# An antibody Fv against a MoaD/ThiS family protein, change by change

The starting design is an antibody Fv whose heavy and light chains both rest against the strands and loops of a MoaD/ThiS family protein from Methanohalophilus. However plausible they look, all structures and binding effects here are predicted, not measured.

Target sequence: MAAKKVRLFANVREKAGTSEIEVNGDTVSEILDEIIAKYPNLEELIFEDGKKLRGYINILINGENIQHIEGTDSTITEKDEVAIFPPVSGG

Starting design: VH: QVQLVQSGAEVKKPGASVKVSCKAFGYDFTRYSMHWVRQAPGQGLEWVGWINPRKDIIRYAQKFQGRVTMTRDTSISTAYMELSRLRSDDTAVYYCARTNLDSPFALESWGQGTMVTVSS VL: DIQMTQSPSSVSASVGDRVTIACQASQYIYYNLNWYQQRPGKAPQLLIYAANYLGSGVPSRFSGSGSGTDFTLTINSLQPEDFATYYCQQSLDLPLTFGGGTKLEIK

Predicted structure:
């Protein structure tokens, strides 16, 4: 199973200590589980209670918000460009 | 180096249809959606719809439902917007546009626009 | 649909001036707000995305601020090439919607 590249922005990047990670998974949900397994300190930044994405977290596949596609059920291939964009910090 | 090149200007009569093309260069056309936005003379920007390659997802703005069809031909990296039952208030420049990962949600890459004039 | 209200509809200013343009969303959109510049006869060009990030190649005299429902584009020390029309656009929900535009004219 090919790893997926995920770009991290702003305070998610800062908290992870890297701008890009590689994780396994075929859906956004699976990729997020793998991200939290590797970087547990991201969980509270990304999720509310009960694994609900925070309303200000945007996850993009090829520049498009997953909320406009199939949400966390959206499928991902190794050719896809995936990004996690947190709330904009003050600059 | 994303580039979107649109078909030339069209003059149509009321009741006709128009099909605008948008040929894409510099990226994997099969992986990215295409947005369409129009601008009537002297007016603002109005989103028409988009076609997303994932699971054949297409969304149109409500006012165009039933009159617009968005398609694409991946063999020639070209997106199409067809608008039927044209009216004089469909006179506008029609743009194709694409988002970019580096500018999330923003329409960073635009075609040059296609003027569609609907007149008697 | 999310309505975007932009003000003013036009503004006259001189080279070197500071101009602010306001944009208000009809519902909470977090930071999902973009700004575009459109010169006459040209396609729009991205200026600001995600409320306050500069688009590629955009001069630092442009800045964006705000979140939630109220947003501002600021242009510091206007240059001759900045006389154009500016649009805000929300990206939270489909349909994507734009403000009515602000035409920036030379005084």
């Amino acid at each position: 199973m090919a790893a997926k590249k995920v770009r991290l922005f702003a305070n998610v990047r800062e908290k992870a200590g890297t701008s890009e990670i590689e994780v396994n998974g075929d859906t956004v949900s699976e990729i997020l589980d793998e991200i939290i397994a590797k970087y547990p300190n991201l969980e509270e930044l990304i999720f509310e209670d009960g694994k609900k994405l925070r309303g200000y977290i945007n996850i993009l596949i090829n520049g498009e918000n997953i909320q406009h596609i199939e949400g966390t059920d959206s499928t991902i291939t190794e050719k896809d460009e995936v990004a996690i964009f947190p709330p904009v910090s003050g600059g | 180096q994303v580039q979107l090149v649109q078909s030339g200007a069209e003059v149509k009569k009321p009741g006709a249809s128009v099909k605008v093309s948008c040929k894409a260069f510099g990226y994997d056309f099969t992986r990215y959606s295409m947005h369409w936005v129009r601008q009537a003379p002297g007016q603002g920007l109005e989103w028409v719809g988009w076609i997303n390659p994932r699971k054949d997802i297409i969304r149109y703005a409500q006012k165009f439902q039933g009159r617009v069809t968005m398609t694409r031909d991946t063999s020639i990296s070209t997106a199409y917007m067809e608008l039927s039952r044209l009216r004089s208030d469909d006179t506008a420049v029609y743009y194709c546009a694409r988002t970019n990962l580096d500018s999330p949600f923003a329409l960073e890459s635009w075609g040059q626009g296609t003027m569609v004039t609907v007149s008697s | 649909d999310i309505q975007m209200t932009q003000s003013p509809s036009s503004v006259s200013a001189s080279v070197g001036d500071r101009v602010t343009i306001a944009c208000q969303a009809s519902q909470y959109i977090y930071y999902n707000l973009n700004w575009y510049q459109q010169r006459p006869g040209k396609a729009p060009q991205l200026l600001i995305y995600a409320a306050n990030y500069l688009g590629s190649g955009v001069p630092s005299r442009f800045s964006g601020s705000g979140s939630g429902t109220d947003f501002t584009l600021t242009i510091n020390s206007l240059q001759p090439e900045d006389f154009a029309t500016y649009y805000c656009q929300q990206s939270l929900d489909l349909p994507l919607t734009f403000g009515g535009g602000t035409k920036l004219e030379i005084k």

Numbering runs sequentially along each chain and follows no antibody scheme. Heavy CDR-H1 lies beside target N62 and E64, CDR-H2 reaches toward target I69 and T75, and CDR-H3 crosses the strands bearing target R7, L60 and F85. Light CDR-L1 and CDR-L2 gather around target F85 to V88, while CDR-L3 meets target H68 on a helix. Each step is compared with the current lead, which is initially this design.

## Step 1: Heavy N52R

Heavy N52R, in CDR-H2, underperforms in silico. The asparagine only grazes target E64 and I69, and with arginine the model finds no reliable placement for the antibody. The longer side chain may lack room, though there are no new contacts to confirm this.

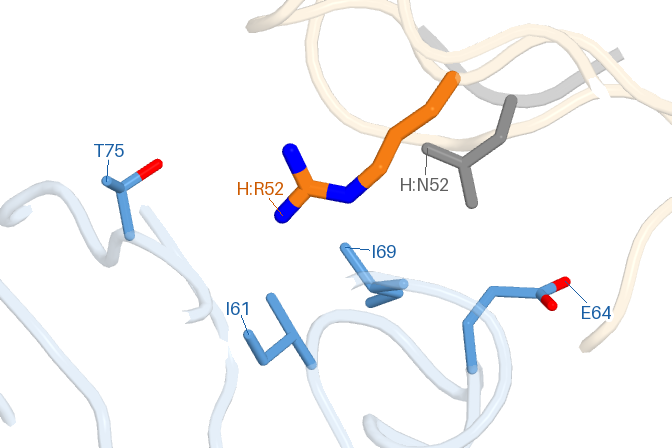
Heavy N52R is shown with target I61, E64, I69 and T75, with the old side chain gray, the new one orange and target residues blue. In every panel, a dashed line is a polar contact in that particular model; some don't hold up in repeat predictions, and the text doesn't count them.

## Step 2: Heavy N100F

Heavy N100F, in CDR-H3, ranks about level with the current lead and is not kept. Both asparagine and phenylalanine merely brush target G63, so the ring apparently finds little to cover. Heavy W50 and T99 gain packing on target E64, without evident benefit.

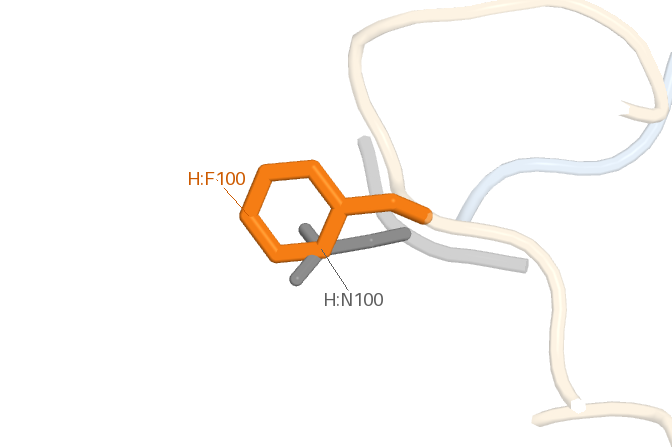
Heavy N100F is shown with no target residue near enough to draw.

## Step 3: Heavy R31L

Heavy R31L, in CDR-H1, comes out ahead in the prediction and becomes the current lead. Arginine hydrogen-bonds to target T77 and forms a salt bridge with target D80. Leucine gives these up, keeps the backbone hydrogen bond to target N62 and lies against target K79. Heavy W50 also gains packing on target E64.

Lysine has a hydrocarbon stem that suits leucine and a positive tip that could repel arginine. The lost salt bridge may also cost little, since exposed charges are already well served by water.

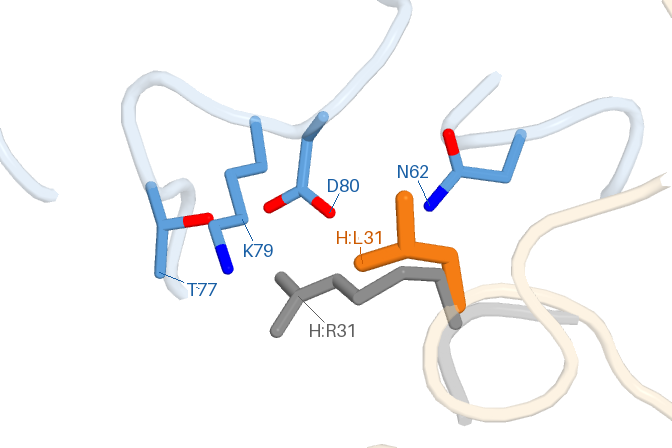
Heavy R31L appears beside target N62, T77, K79 and D80.

## Step 4: Light L92Y

Light L92Y, in CDR-L3, leaves the ranking essentially unchanged, so leucine stays. The backbone hydrogen bond at this position moves from target H68 to Q67, and heavy D102 loses its salt bridge with target R7. The contact still runs through the main chain, suggesting that the ring adds little.

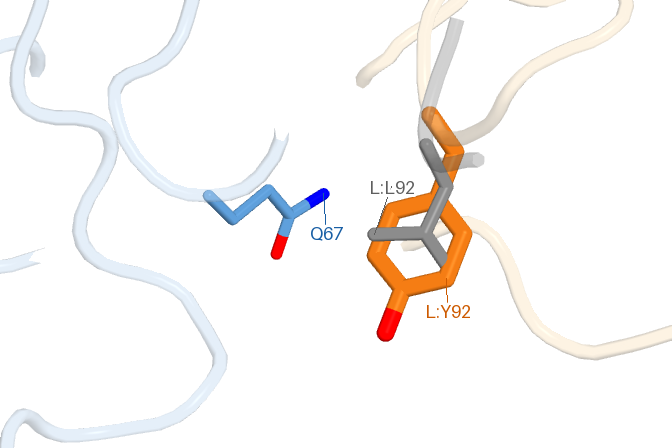
Light L92Y is drawn with target Q67.

## Step 5: Light L94S

With light L94S, also in CDR-L3, the design is a poorer predicted binder. Leucine rests against target H68, whereas serine hardly reaches it. A short, polar side chain probably cannot cover the histidine ring as leucine does.

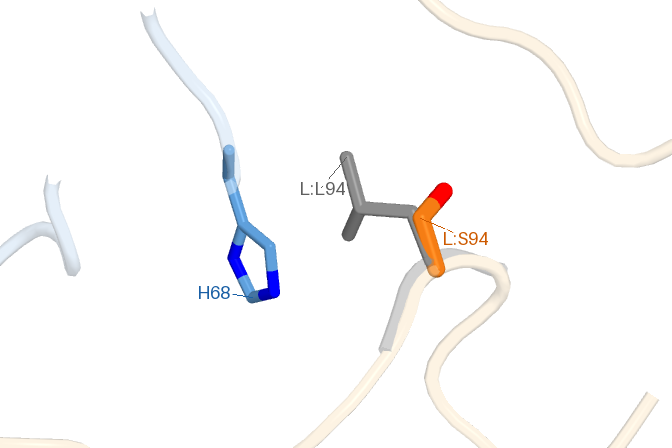
Light L94S is shown next to target H68.

## Step 6: Heavy L101E

Heavy L101E, in CDR-H3, ranks far worse. In the current lead, leucine lies against target R7 and E81, while the variant has no dependable modelled pose. Glutamate might look like a partner for the arginine, but it would also bring negative charge near target E81 and be costly to shield from water. Leucine likely works by covering the nonpolar portions of these charged residues.

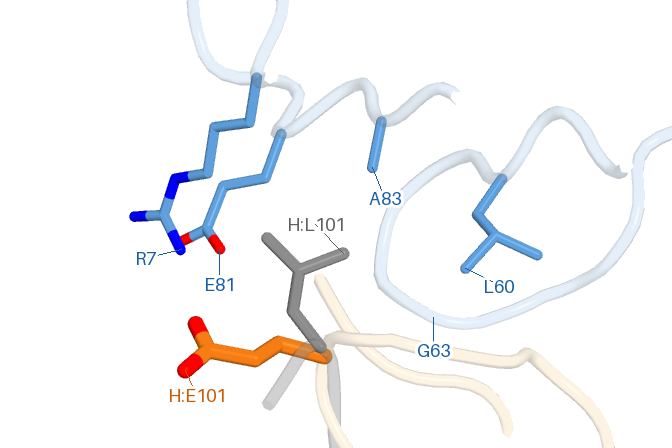
Heavy L101E is laid onto the earlier design's pose, with target R7, L60, G63, E81 and A83.

## Step 7: Heavy K55H

Heavy K55H, in CDR-H2, outperforms the current lead in silico and is carried forward. Lysine forms a salt bridge with target E70. Histidine instead settles against target I61 and I69 and hydrogen-bonds to the backbone of target T75. Next door, heavy R54 shifts its packing from target I69 to D80. A compact ring with polar nitrogens seems well matched to a site that offers both nonpolar side chains and an available backbone group.

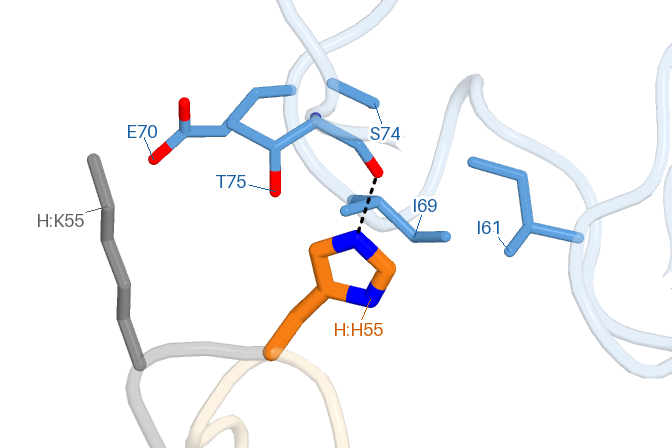
Heavy K55H appears among target I61, I69, E70, S74 and T75.

## Step 8: Light L94P

Light L94P comes out behind in the prediction. Like leucine, proline contacts target H68, but the interface changes elsewhere. Target E64 loses packing from heavy S33 and a hydrogen bond from heavy H35, and heavy R54 loses a hydrogen bond to target T75. New contacts from heavy N52 to target E64 and heavy P104 to target N58 apparently do not compensate. Proline's rigidity may alter how the loops sit.

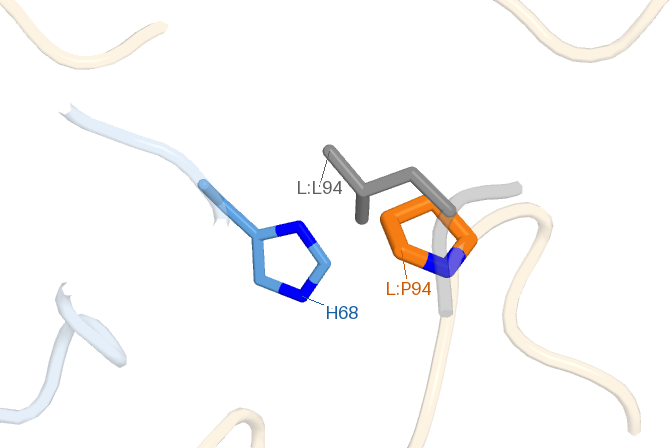
Light L94P is drawn beside target H68.

## Step 9: Heavy I57S

The design ranks worse with heavy I57S, in CDR-H2. Isoleucine makes a hydrophobic contact with target I69, while serine holds no lasting contact. The neighbors rearrange too: heavy H55 leaves target I61 and touches E70, and heavy R54 trades some contact with target T75 and D80 for I69. Isoleucine may therefore both cover the target and help position its own loop.

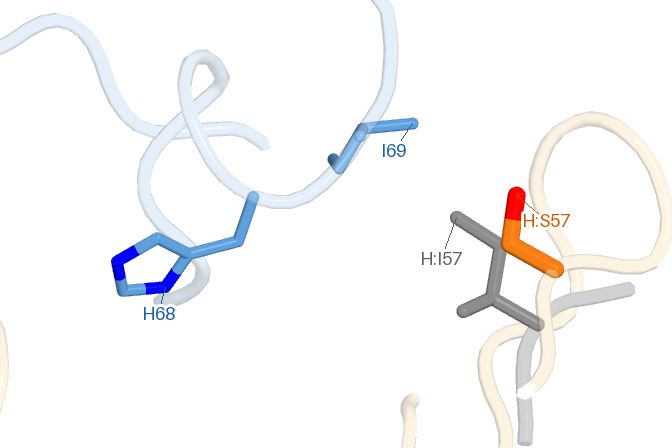
Heavy I57S is shown with target H68 and I69.

## Step 10: Heavy H55I

Heavy H55I makes a far poorer predicted binder. Histidine's contacts with target I61, I69 and T75 disappear, and isoleucine lies against target E81 instead. Heavy L31, S33 and H35 also lose contacts, suggesting that the antibody has shifted. Hydrophobicity alone seems insufficient here, perhaps because isoleucine supplies neither the flat ring nor the hydrogen bond.

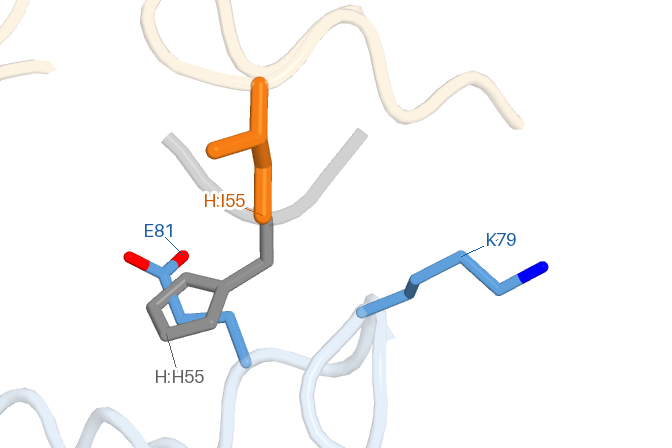
Heavy H55I is shown with target K79 and E81, the old binder laid onto the new pose.

## Step 11: Light L92T

Light L92T ranks better and joins the current lead. Leucine's backbone at this stage hydrogen-bonds to target Q67 and H68, whereas threonine's keeps only the bond to H68. Heavy S33 also loses its hydrogen bond to target E64. These contacts do not explain the gain, although a smaller, polar side chain may suit a position where neither leucine nor tyrosine packs against the target.

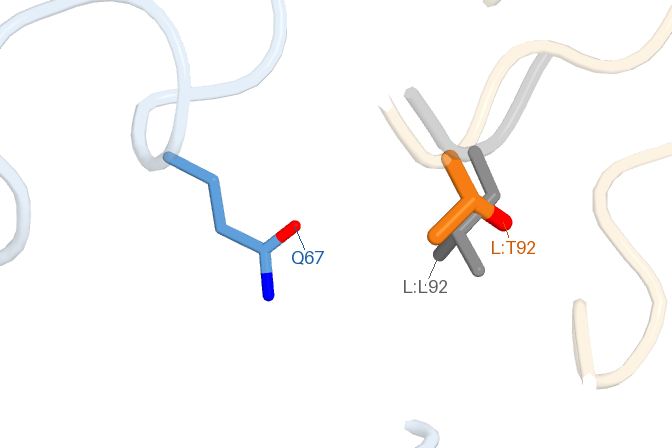
Light L92T appears next to target Q67.

## Step 12: Light L94P

Light L94P, now alongside light T92, underperforms in silico again. Proline preserves leucine's contact with target H68. Heavy S33 regains its hydrogen bond to target E64, but heavy T99 loses its bond to the backbone of target G63. Taken with the serine result, this suggests that the position favors both nonpolar bulk and a backbone free of proline's constraint.

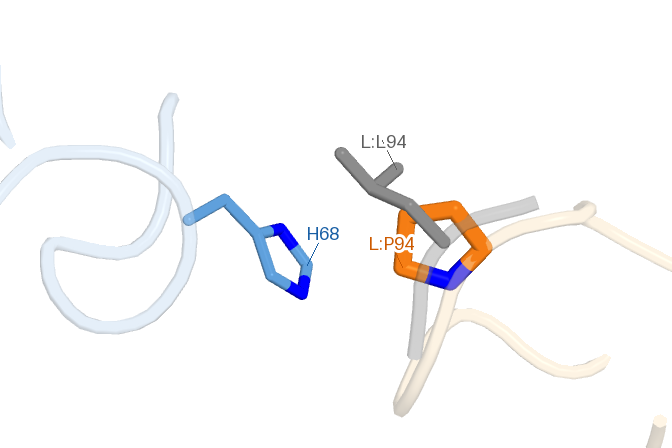
Light L94P is shown with target H68.

## Step 13: Heavy T99L

Heavy T99L, in CDR-H3, falls behind in the prediction. Threonine hydrogen-bonds to target E64 and the backbone of target G63. Leucine touches both residues but has no hydroxyl to bond with, which probably leaves polar groups covered and less well paired. Despite some contacts gained elsewhere, hydrogen bonds from heavy Y32 to target E81 and heavy R54 to target T75 are also lost.

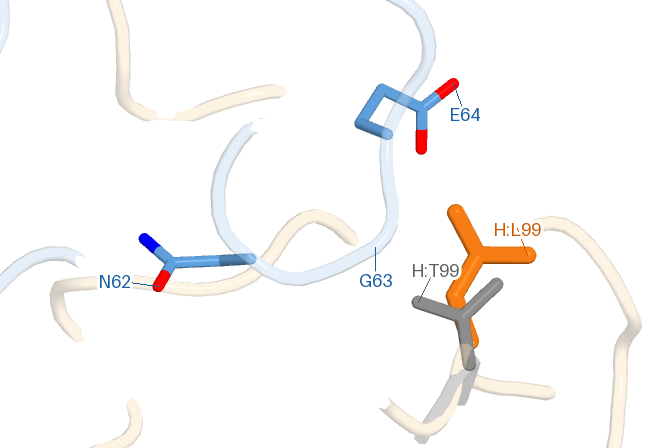
Heavy T99L is drawn with target N62, G63 and E64.

## Step 14: Light A50V

Light A50V, in CDR-L2, ranks worse. Both alanine and valine sit against target F85, but light Y31 loses its hydrogen bonds to target N58 and to the backbone of target Y56 and F85. The added methyl groups may push that tyrosine out of position, so the cost appears to fall on a neighbor.

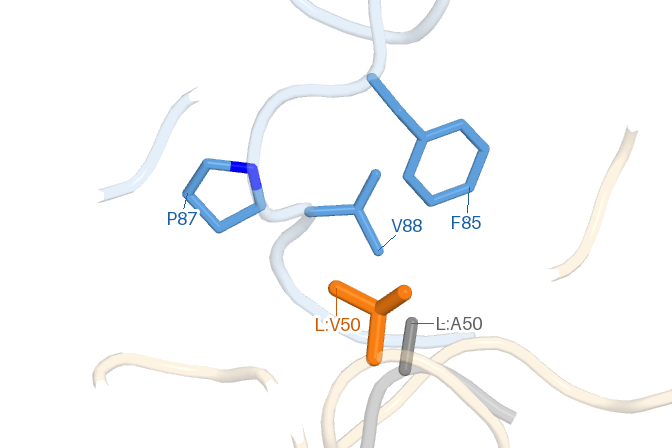
Light A50V appears with target F85, P87 and V88.

## Step 15: Heavy F105G

Heavy F105G, in CDR-H3, gives a better predicted binder and is kept. In the current lead, phenylalanine lies against target N58, L60 and F85, whereas glycine only skims target G63. Losing that packing does not explain the improvement. Removing the ring might relieve crowding, or glycine might let the loop adopt an easier shape.

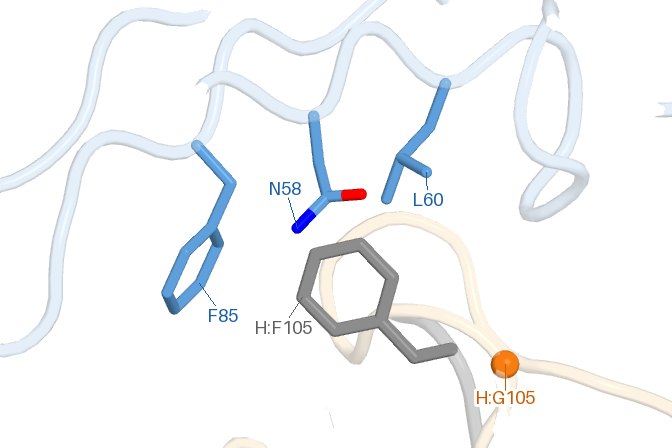
Heavy F105G is shown beside target N58, L60 and F85.

## The final design

The best design carries heavy R31L, K55H and F105G together with light L92T, and it ranks far better than the start in silico.

Final design: VH: QVQLVQSGAEVKKPGASVKVSCKAFGYDFTLYSMHWVRQAPGQGLEWVGWINPRHDIIRYAQKFQGRVTMTRDTSISTAYMELSRLRSDDTAVYYCARTNLDSPGALESWGQGTMVTVSS VL: DIQMTQSPSSVSASVGDRVTIACQASQYIYYNLNWYQQRPGKAPQLLIYAANYLGSGVPSRFSGSGSGTDFTLTINSLQPEDFATYYCQQSTDLPLTFGGGTKLEIK

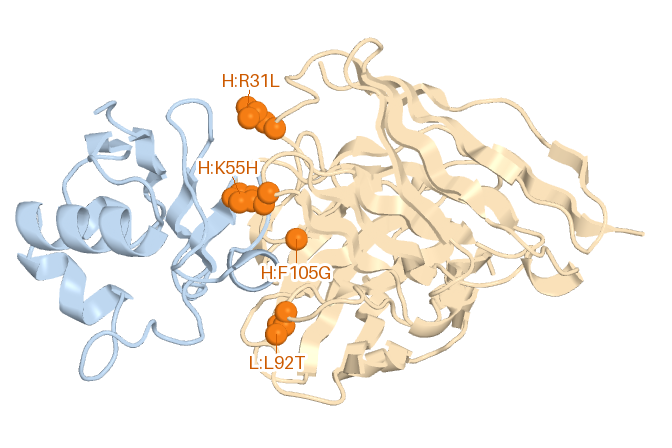
The whole final complex is shown with the target pale blue, the binder pale orange and the side chains that differ from the start as orange spheres.

## What this target wants from a binder

On the heavy chain, the predictions favor leucine at 101 against target R7, E81 and A83, isoleucine at 57 against target I69, and leucine at 31 against target K79. A charged target residue can thus be served by nonpolar packing. Where the target offers backbone groups, the predictions favor side chains that both pack and hydrogen-bond: histidine at heavy 55 for target T75, and threonine at heavy 99 for target G63 and the adjacent E64.

On the light chain, they favor leucine at 94 against target H68, threonine at 92, and a small alanine at 50 beside target F85. Light Y31 makes extensive modelled contact with target Y56, N58 and F85 to V88, though no step tests it directly.

The predictions disfavor arginine at heavy 52, glutamate at heavy 101, aliphatic replacements at heavy 55 and 99, serine at heavy 57, and serine or proline at light 94. They also caution against bulk for its own sake, since alanine ranks above valine at light 50 and glycine above phenylalanine at heavy 105.